A phenylalanine in a loop, between two aromatic and cysteine-bearing stretches of chain, stood out at the site studied here, on a bacterial CHC2-type zinc finger domain-containing protein. The binder was an antibody Fv. All structures and changes in binding were predicted by computer, and none was measured at the bench.

Target sequence: MSLYFPAVWLDELRERADIIQVISAYVSLKKRGSKYVGLCPFHNEKTASFTVDADKQLYYCFGCKAGGSVIQFVMDIERMDFQEATKYLAEQFNIPLPKAQTPHPDELKRKSK

Starting Fv: VH: QVQLQQSGAELVKPGASVKLSCKASGYLSERYYLYWVKQRPGQGLEWIGEINPLKGNANFNEKFKSKATLTVDKSSSTAYMQLSSLTSEDSAVYYCTRIGATDYWGQGTLVTVSA VL: DIQMTQSPASLSVSVGETVTITCRASENIDFVLAWYQQKQGKSPQLLVYAADILADGVPSRFSGSGSGTQYSLKINSLQSEDFGSYYCQHVSRYTDTFGGGTKLEIK

Folding the sequences together gives this model.
């Protein structure tokens, strides 16, 4: 029953679901240098070590090592699997889900990696 | 405020084992990893491994997997590193550290392996 | 594993000079890089994290830059207290790697 997400469609999702916009719902971010920083939502800390790069659309916490793309952030913060987090973001950004279809063998190899 | 206090210097013979300690005055129940770092005299820093003080899980540099064992005593907020089968190559200062936007380092423990 | 190649290994410089130290990663590390200073006989101290964010209390004469596989630490107008060794570090979820270090010595 899992949806197949083509690589091109996932690239579109990551482009449309701006990581700063998504993370700002959970973390108060302030700009520092070329990055945004805030208190990590995944562990207790008093010194902001949660870092978001808007250009690369990636986050990383230098305290607890949590990191990844916007999809990974939603997976961790909402306790969703990849399918659930991807659907959640598509809904939030009004992106139509791809039609159900059999995954291409190359896509399966990339995803499983 | 976190402080990392390491055990005192060790003078040991080749083939022996040594157990170094790193006591955190403060909080170890967060998901901050504790790192162990080796520095031989006049040399650079080498990562040995890390341990999550809450869960007790550890990751190691492949070079040190058979040399070092990492453990934590949660009740005393103390992390331990045991080094086994010591040779002269193990003579070094060993640091424990908690990294982040604000880092904390122990003062280092000198281990001297001498016949 | 990711290799971190740091250069130069040592420098003899005078107070007031500008110094640049470089660190090259064997693959893209996406700003997950820190710089440390270690003075003789002391523990290391964080200078820069996330490639270009100064740690609290670090003088503004220090700056970090870079992306992808190439990163730099710059010290403008070197001060006498800046002599010592400098290390870059990449920290991944399961591994950690230091560069070989750069020793700054007074000329």

Binder residues are marked HC (heavy chain) or LC (light chain), and unmarked residues belong to the target. Numbering is sequential along each chain.

## Design 1

For LC V91L, in CDR-L3, the prediction was unchanged binding. Leucine kept the backbone hydrogen bond to Tyr60 but lay against Phe62 instead of Lys65, apparently an even trade. The starting Fv remained the current lead.

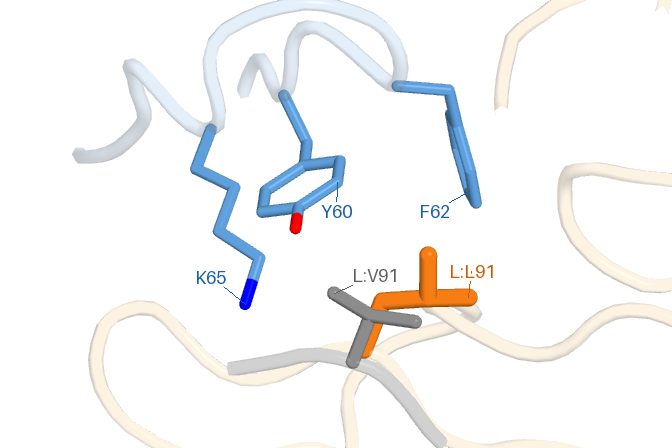
LC V91L, with the old side chain gray, the new one orange, and target Tyr60, Phe62 and Lys65 blue. Here and below, any dashes link polar atoms that lie close in one sampled model; only those that persist from model to model count as bonds in the text.

## Design 2

The computed verdict on HC Y32E, in CDR-H1, was improved binding. Tyrosine had contacted His43, Glu45 and Gly63, hydrogen bonding to Glu45. Glutamate retained only His43, which HC Ser29 now also touched. These sparser contacts did not readily explain the gain. The edit was carried forward.

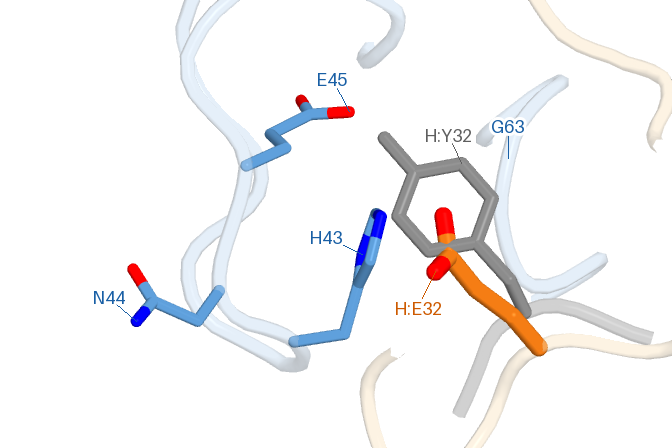
HC Y32E beside His43, Asn44, Glu45 and Gly63.

## Design 3

Relative to the current lead, HC G100D/LC D52T was predicted to bind far worse. The new CDR-H3 aspartate sat near Glu45, probably repelling it. In CDR-L2, threonine replaced a salt bridge to Lys35 with a hydrogen bond and lost the bond to Ser34. The pose shifted, and neither edit was kept.

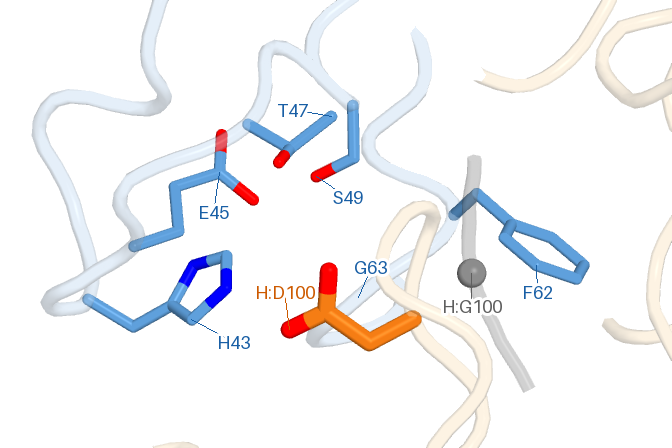
HC G100D near Glu45, Phe62 and Gly63.

## Design 4

For HC R31G/LC V91D/LC R93K, predicted binding went up. In CDR-L3, aspartate formed a salt bridge with Lys65 and a hydrogen bond to Tyr60, while LC position 93 stayed peripheral. In CDR-H1, glycine gave up packing against Phe42 and His43, and HC Glu32 gained a hydrogen bond to His43. No single edit could be credited, and all three were adopted.

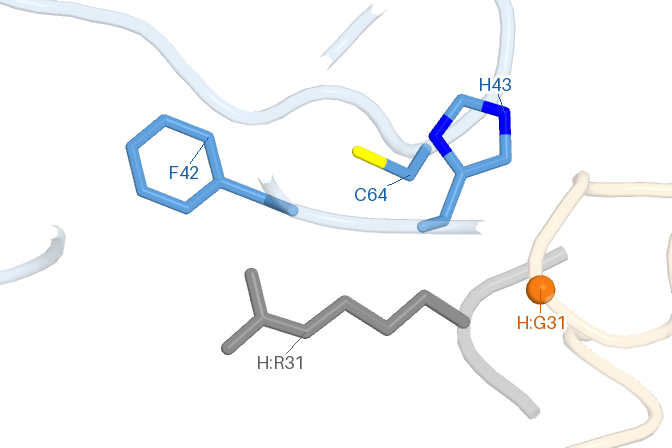
HC R31G beside Phe42, His43 and Cys64.

## Design 5

Modelled binding held steady with HC Y27L/HC G31L/LC D56G. Neither CDR-H1 leucine made a lasting contact, whereas the tyrosine had reached Asn44 and Lys46. In CDR-L2, glycine removed the salt bridge to Arg32. These interactions seemed dispensable here, but the edits were set aside.

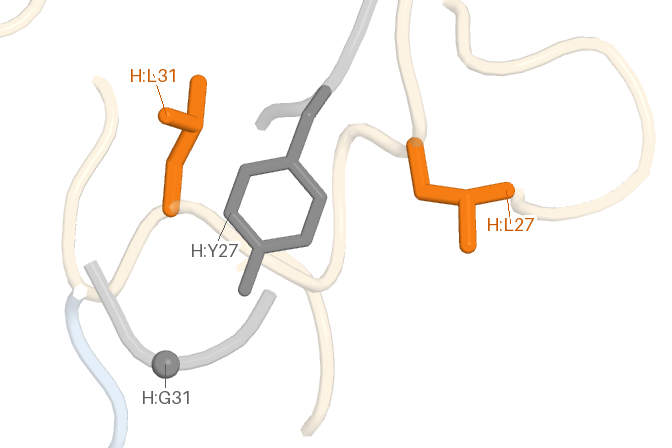
HC Y27L/HC G31L, with the old binder laid onto the new pose.

## Design 6

Compared with the current lead, HC A101L/LC F31S/LC T95D was expected to bind far worse, and was dropped. No reliable pose emerged. Previously, HC Ala101 (CDR-H3) had rested on Ser49, LC Thr95 (CDR-L3) had grazed Lys65, and LC Phe31 (CDR-L1) had covered a patch including Leu58, Tyr60 and Phe62. Losing that ring was one plausible cause.

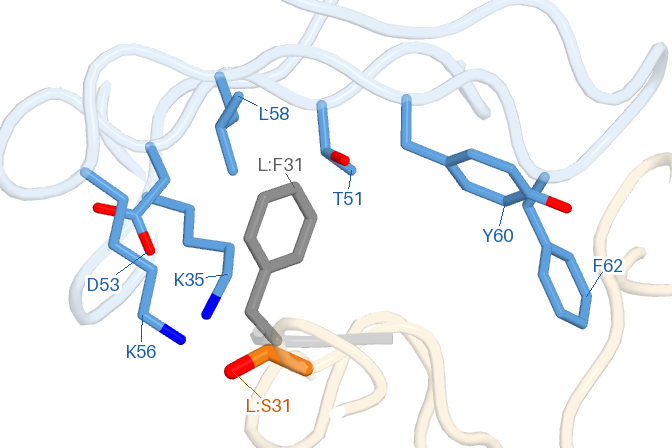
LC F31S with Lys35, Leu58, Tyr60 and Phe62.

## Design 7

The prediction for HC E30P/LC D30Y was flat. Neither residue at the CDR-H1 position engaged the target consistently, and in CDR-L1 tyrosine merely took over the aspartate's contact with Leu58. The current lead stood.

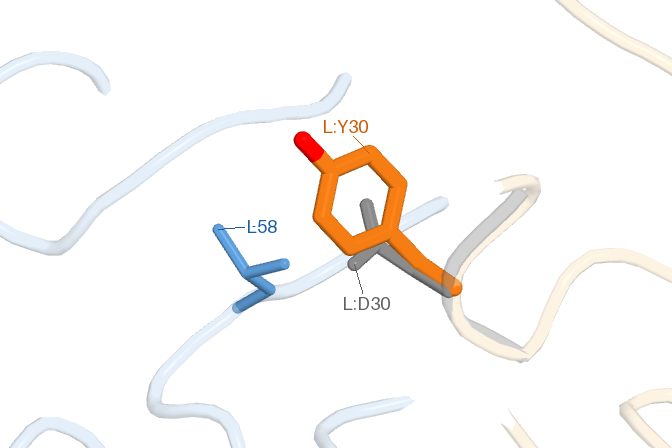
LC D30Y beside Leu58.

## Design 8

Computed binding improved with HC I99M/LC V32L, which became the current lead. The CDR-H3 methionine, like isoleucine, only brushed Phe62. The CDR-L1 leucine still lay against Tyr60 and Phe62, and LC Ser92 gained a backbone hydrogen bond to Tyr60. A larger aliphatic group may have fitted these rings more snugly, although neither edit was tested alone.

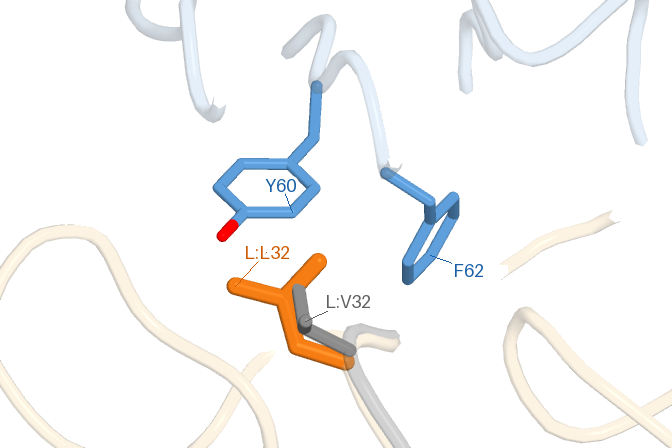
LC V32L beside Tyr60 and Phe62.

## Design 9

Against the current lead, HC S29H/LC D30W was predicted to bind about equally. Histidine moved a CDR-H1 hydrogen bond from the backbone of Asn44 to that of Lys46. In CDR-L1, tryptophan reached Lys56 as well as Leu58, but LC Phe31 lost touch with Phe62. The pair was not retained.

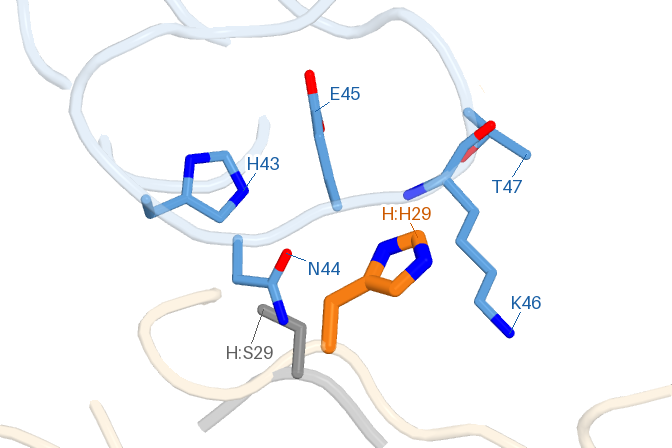
HC S29H near Asn44, Glu45 and Lys46.

## Design 10

For HC Y33L/LC Y49R/LC K93R, predicted binding fell sharply, and the edits were discarded. The CDR-H1 leucine kept the backbone bond to Gly63 but lost Cys64. The CDR-L3 arginine bonded to the backbone of Lys65, while HC Tyr35 lost its bond to that residue. At LC framework position 49, arginine still met Phe62, though a charged group may have suited this hydrophobic spot less than a ring.

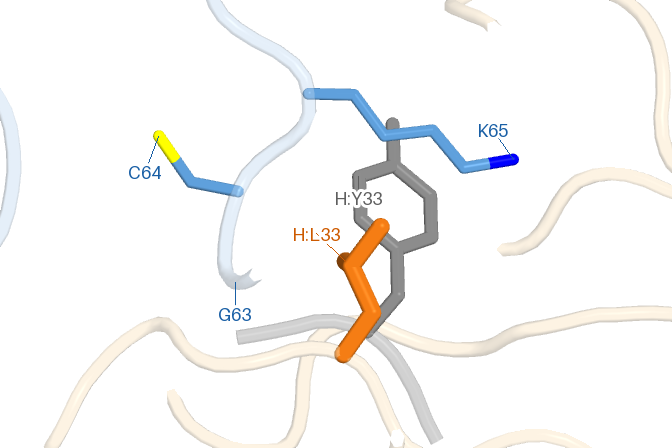
HC Y33L beside Gly63, Cys64 and Lys65.

## Design 11

Modelled binding worsened greatly with LC F31K, which was rejected. Phenylalanine had spanned Lys35, Thr51, Asp53, Leu58, Tyr60 and Phe62, whereas lysine found no stable partner. Hydrogen bonds from HC Tyr33 and HC Tyr35 also disappeared. This lone edit suggested that the flat, nonpolar ring anchored the wider interface.

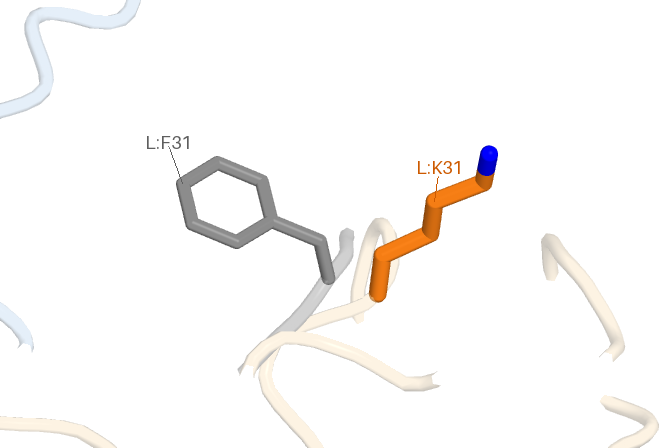
LC F31K, with the old binder superimposed on the new pose.

## Design 12

Relative to the current lead, HC E32D/HC Y33W was expected to bind worse. Aspartate kept the hydrogen bond to His43 but no longer packed against it or Gly63. Tryptophan preserved contact with Cys64 and Lys65 but lost the backbone bond to Gly63. Shorter reach or added bulk may have disturbed CDR-H1, and neither edit was kept.

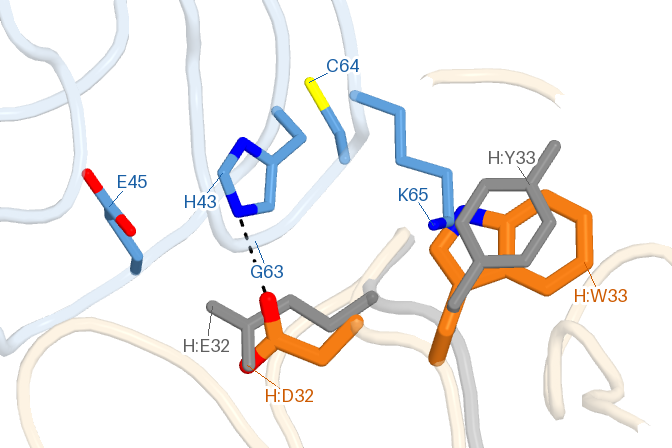
HC E32D/HC Y33W with His43, Gly63, Cys64 and Lys65.

## Design 13

For HC T102K/LC D91N/LC T95S, predicted binding stayed level. Asparagine gave up the salt bridge to Lys65 and settled against Tyr60 and Phe62. The CDR-H3 lysine met Thr47, and the serine's backbone bonded to Lys65. Gains and losses apparently balanced, leaving the current lead in place.

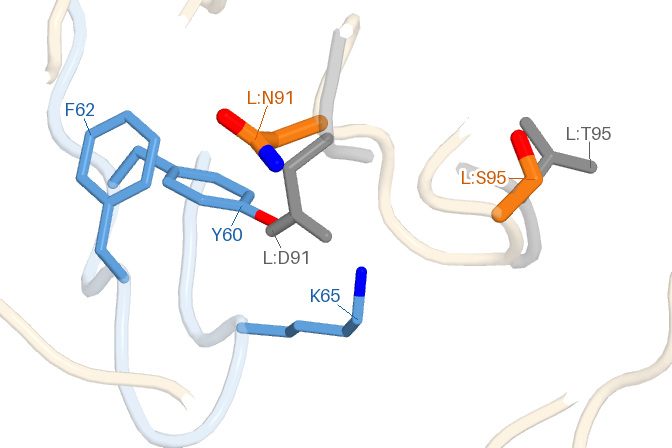
LC D91N/LC T95S with Tyr60, Phe62 and Lys65.

## Design 14

The computed verdict on LC N28D/LC Y49V/LC A50L was much weaker binding, with no trustworthy pose. LC Asn28 (CDR-L1) had only skimmed Lys56, but LC Tyr49 and LC Ala50 (CDR-L2) had both pressed against Phe62. Shrinking one and enlarging the other may have spoiled that fit. The edits were abandoned.

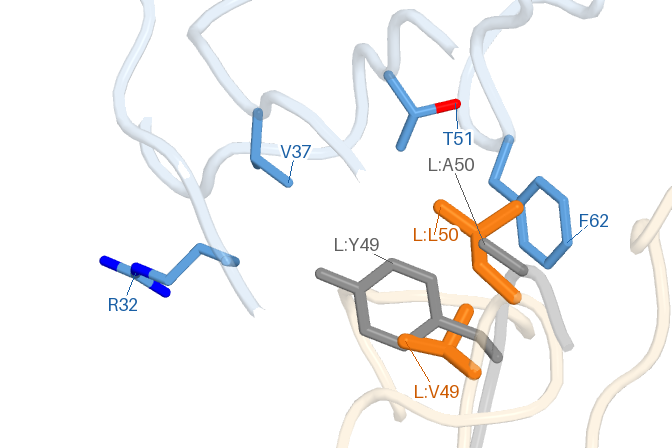
LC A50L/LC Y49V with Arg32, Val37, Thr51 and Phe62.

## Design 15

Compared with the current lead, HC E32Q/HC Y35F/LC D52G was predicted to bind worse, and was not adopted. Glutamine lost His43, the CDR-H1 phenylalanine lacked the hydroxyl that had bonded to Lys65, and glycine forfeited the bonds to Ser34 and Lys35. The Fv took a different pose, further obscuring each edit's share.

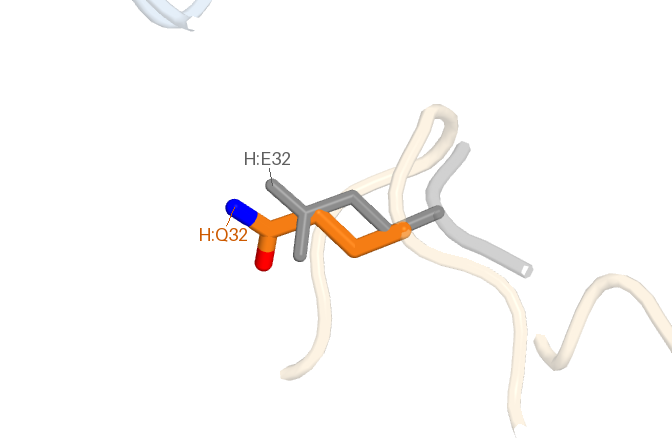
HC E32Q, with the old binder overlaid on the new pose.

## Design 16

For LC D91N alone, predicted binding was flat, and aspartate was retained. Asparagine again exchanged polar bonds for packing against Tyr60 and Phe62, while HC Met99 closed on Phe62 and Lys65. The salt bridge gained in design 4 therefore appeared replaceable.

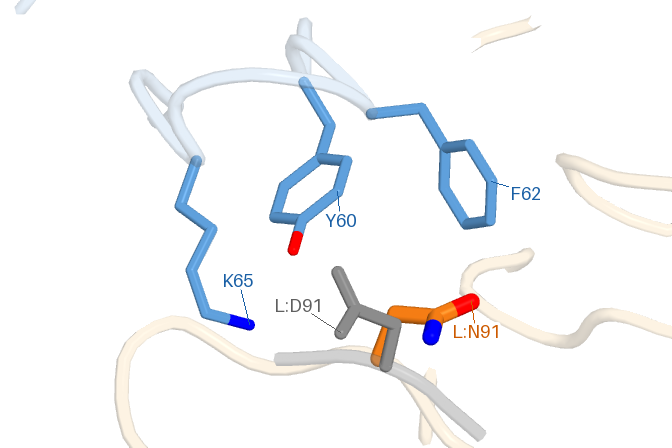
LC D91N beside Tyr60, Phe62 and Lys65.

## Design 17

Modelled binding worsened markedly with HC Y27L/LC I53N/LC S92G, which was discarded. In CDR-L2, asparagine traded packing against Arg32 and Lys35 for a hydrogen bond to Thr51. The CDR-L3 glycine lost the backbone bond to Tyr60, and Phe62 parted from LC Phe31, LC Leu32 and LC Ala50. HC Y27L lost Lys46 but had been tolerated in design 5, making the LC edits likelier causes.

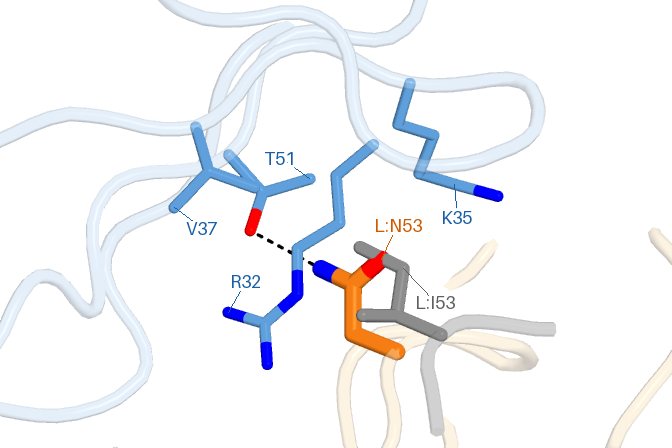
LC I53N with Arg32, Lys35, Val37 and Thr51.

## What the predictions favored

Design 8 was the best overall, with far better predicted binding than the start and a confidently modelled interface. It carried HC R31G/HC Y32E/HC I99M/LC V32L/LC V91D/LC R93K.

Its sequence: VH: QVQLQQSGAELVKPGASVKLSCKASGYLSEGEYLYWVKQRPGQGLEWIGEINPLKGNANFNEKFKSKATLTVDKSSSTAYMQLSSLTSEDSAVYYCTRMGATDYWGQGTLVTVSA VL: DIQMTQSPASLSVSVGETVTITCRASENIDFLLAWYQQKQGKSPQLLVYAADILADGVPSRFSGSGSGTQYSLKINSLQSEDFGSYYCQHDSKYTDTFGGGTKLEIK

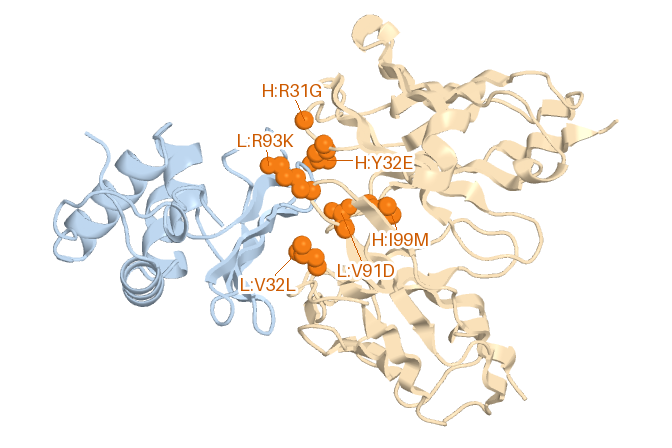
The whole final complex, with the target pale blue, the binder pale orange and side chains that differ from the start as orange spheres.

The predictions favored nonpolar cover for the target surface around Tyr60 and Phe62. The clearest requirement was the aromatic ring of LC Phe31. Grouped edits pointed, less directly, to aliphatic LC Leu32, aromatic LC Tyr49 and small LC Ala50 around Phe62, with hydrophobic LC Ile53 and acidic LC Asp52 against Lys35.

On the heavy chain, the favored arrangement placed HC Glu32 at His43 and HC Tyr33 along Gly63 to Lys65, with the hydroxyl of HC Tyr35 and the unedited acid HC Glu50 holding Lys65. LC position 91 accepted aspartate or asparagine, and LC position 30 tolerated large rings without evident benefit.

The predictions argued most directly against lysine in place of LC Phe31. With less certainty, they also disfavored an acid at HC position 100 near Glu45, reshaping the framework and CDR-L2 residues against Phe62, and stripping away the polar partners of Ser34 and Lys35.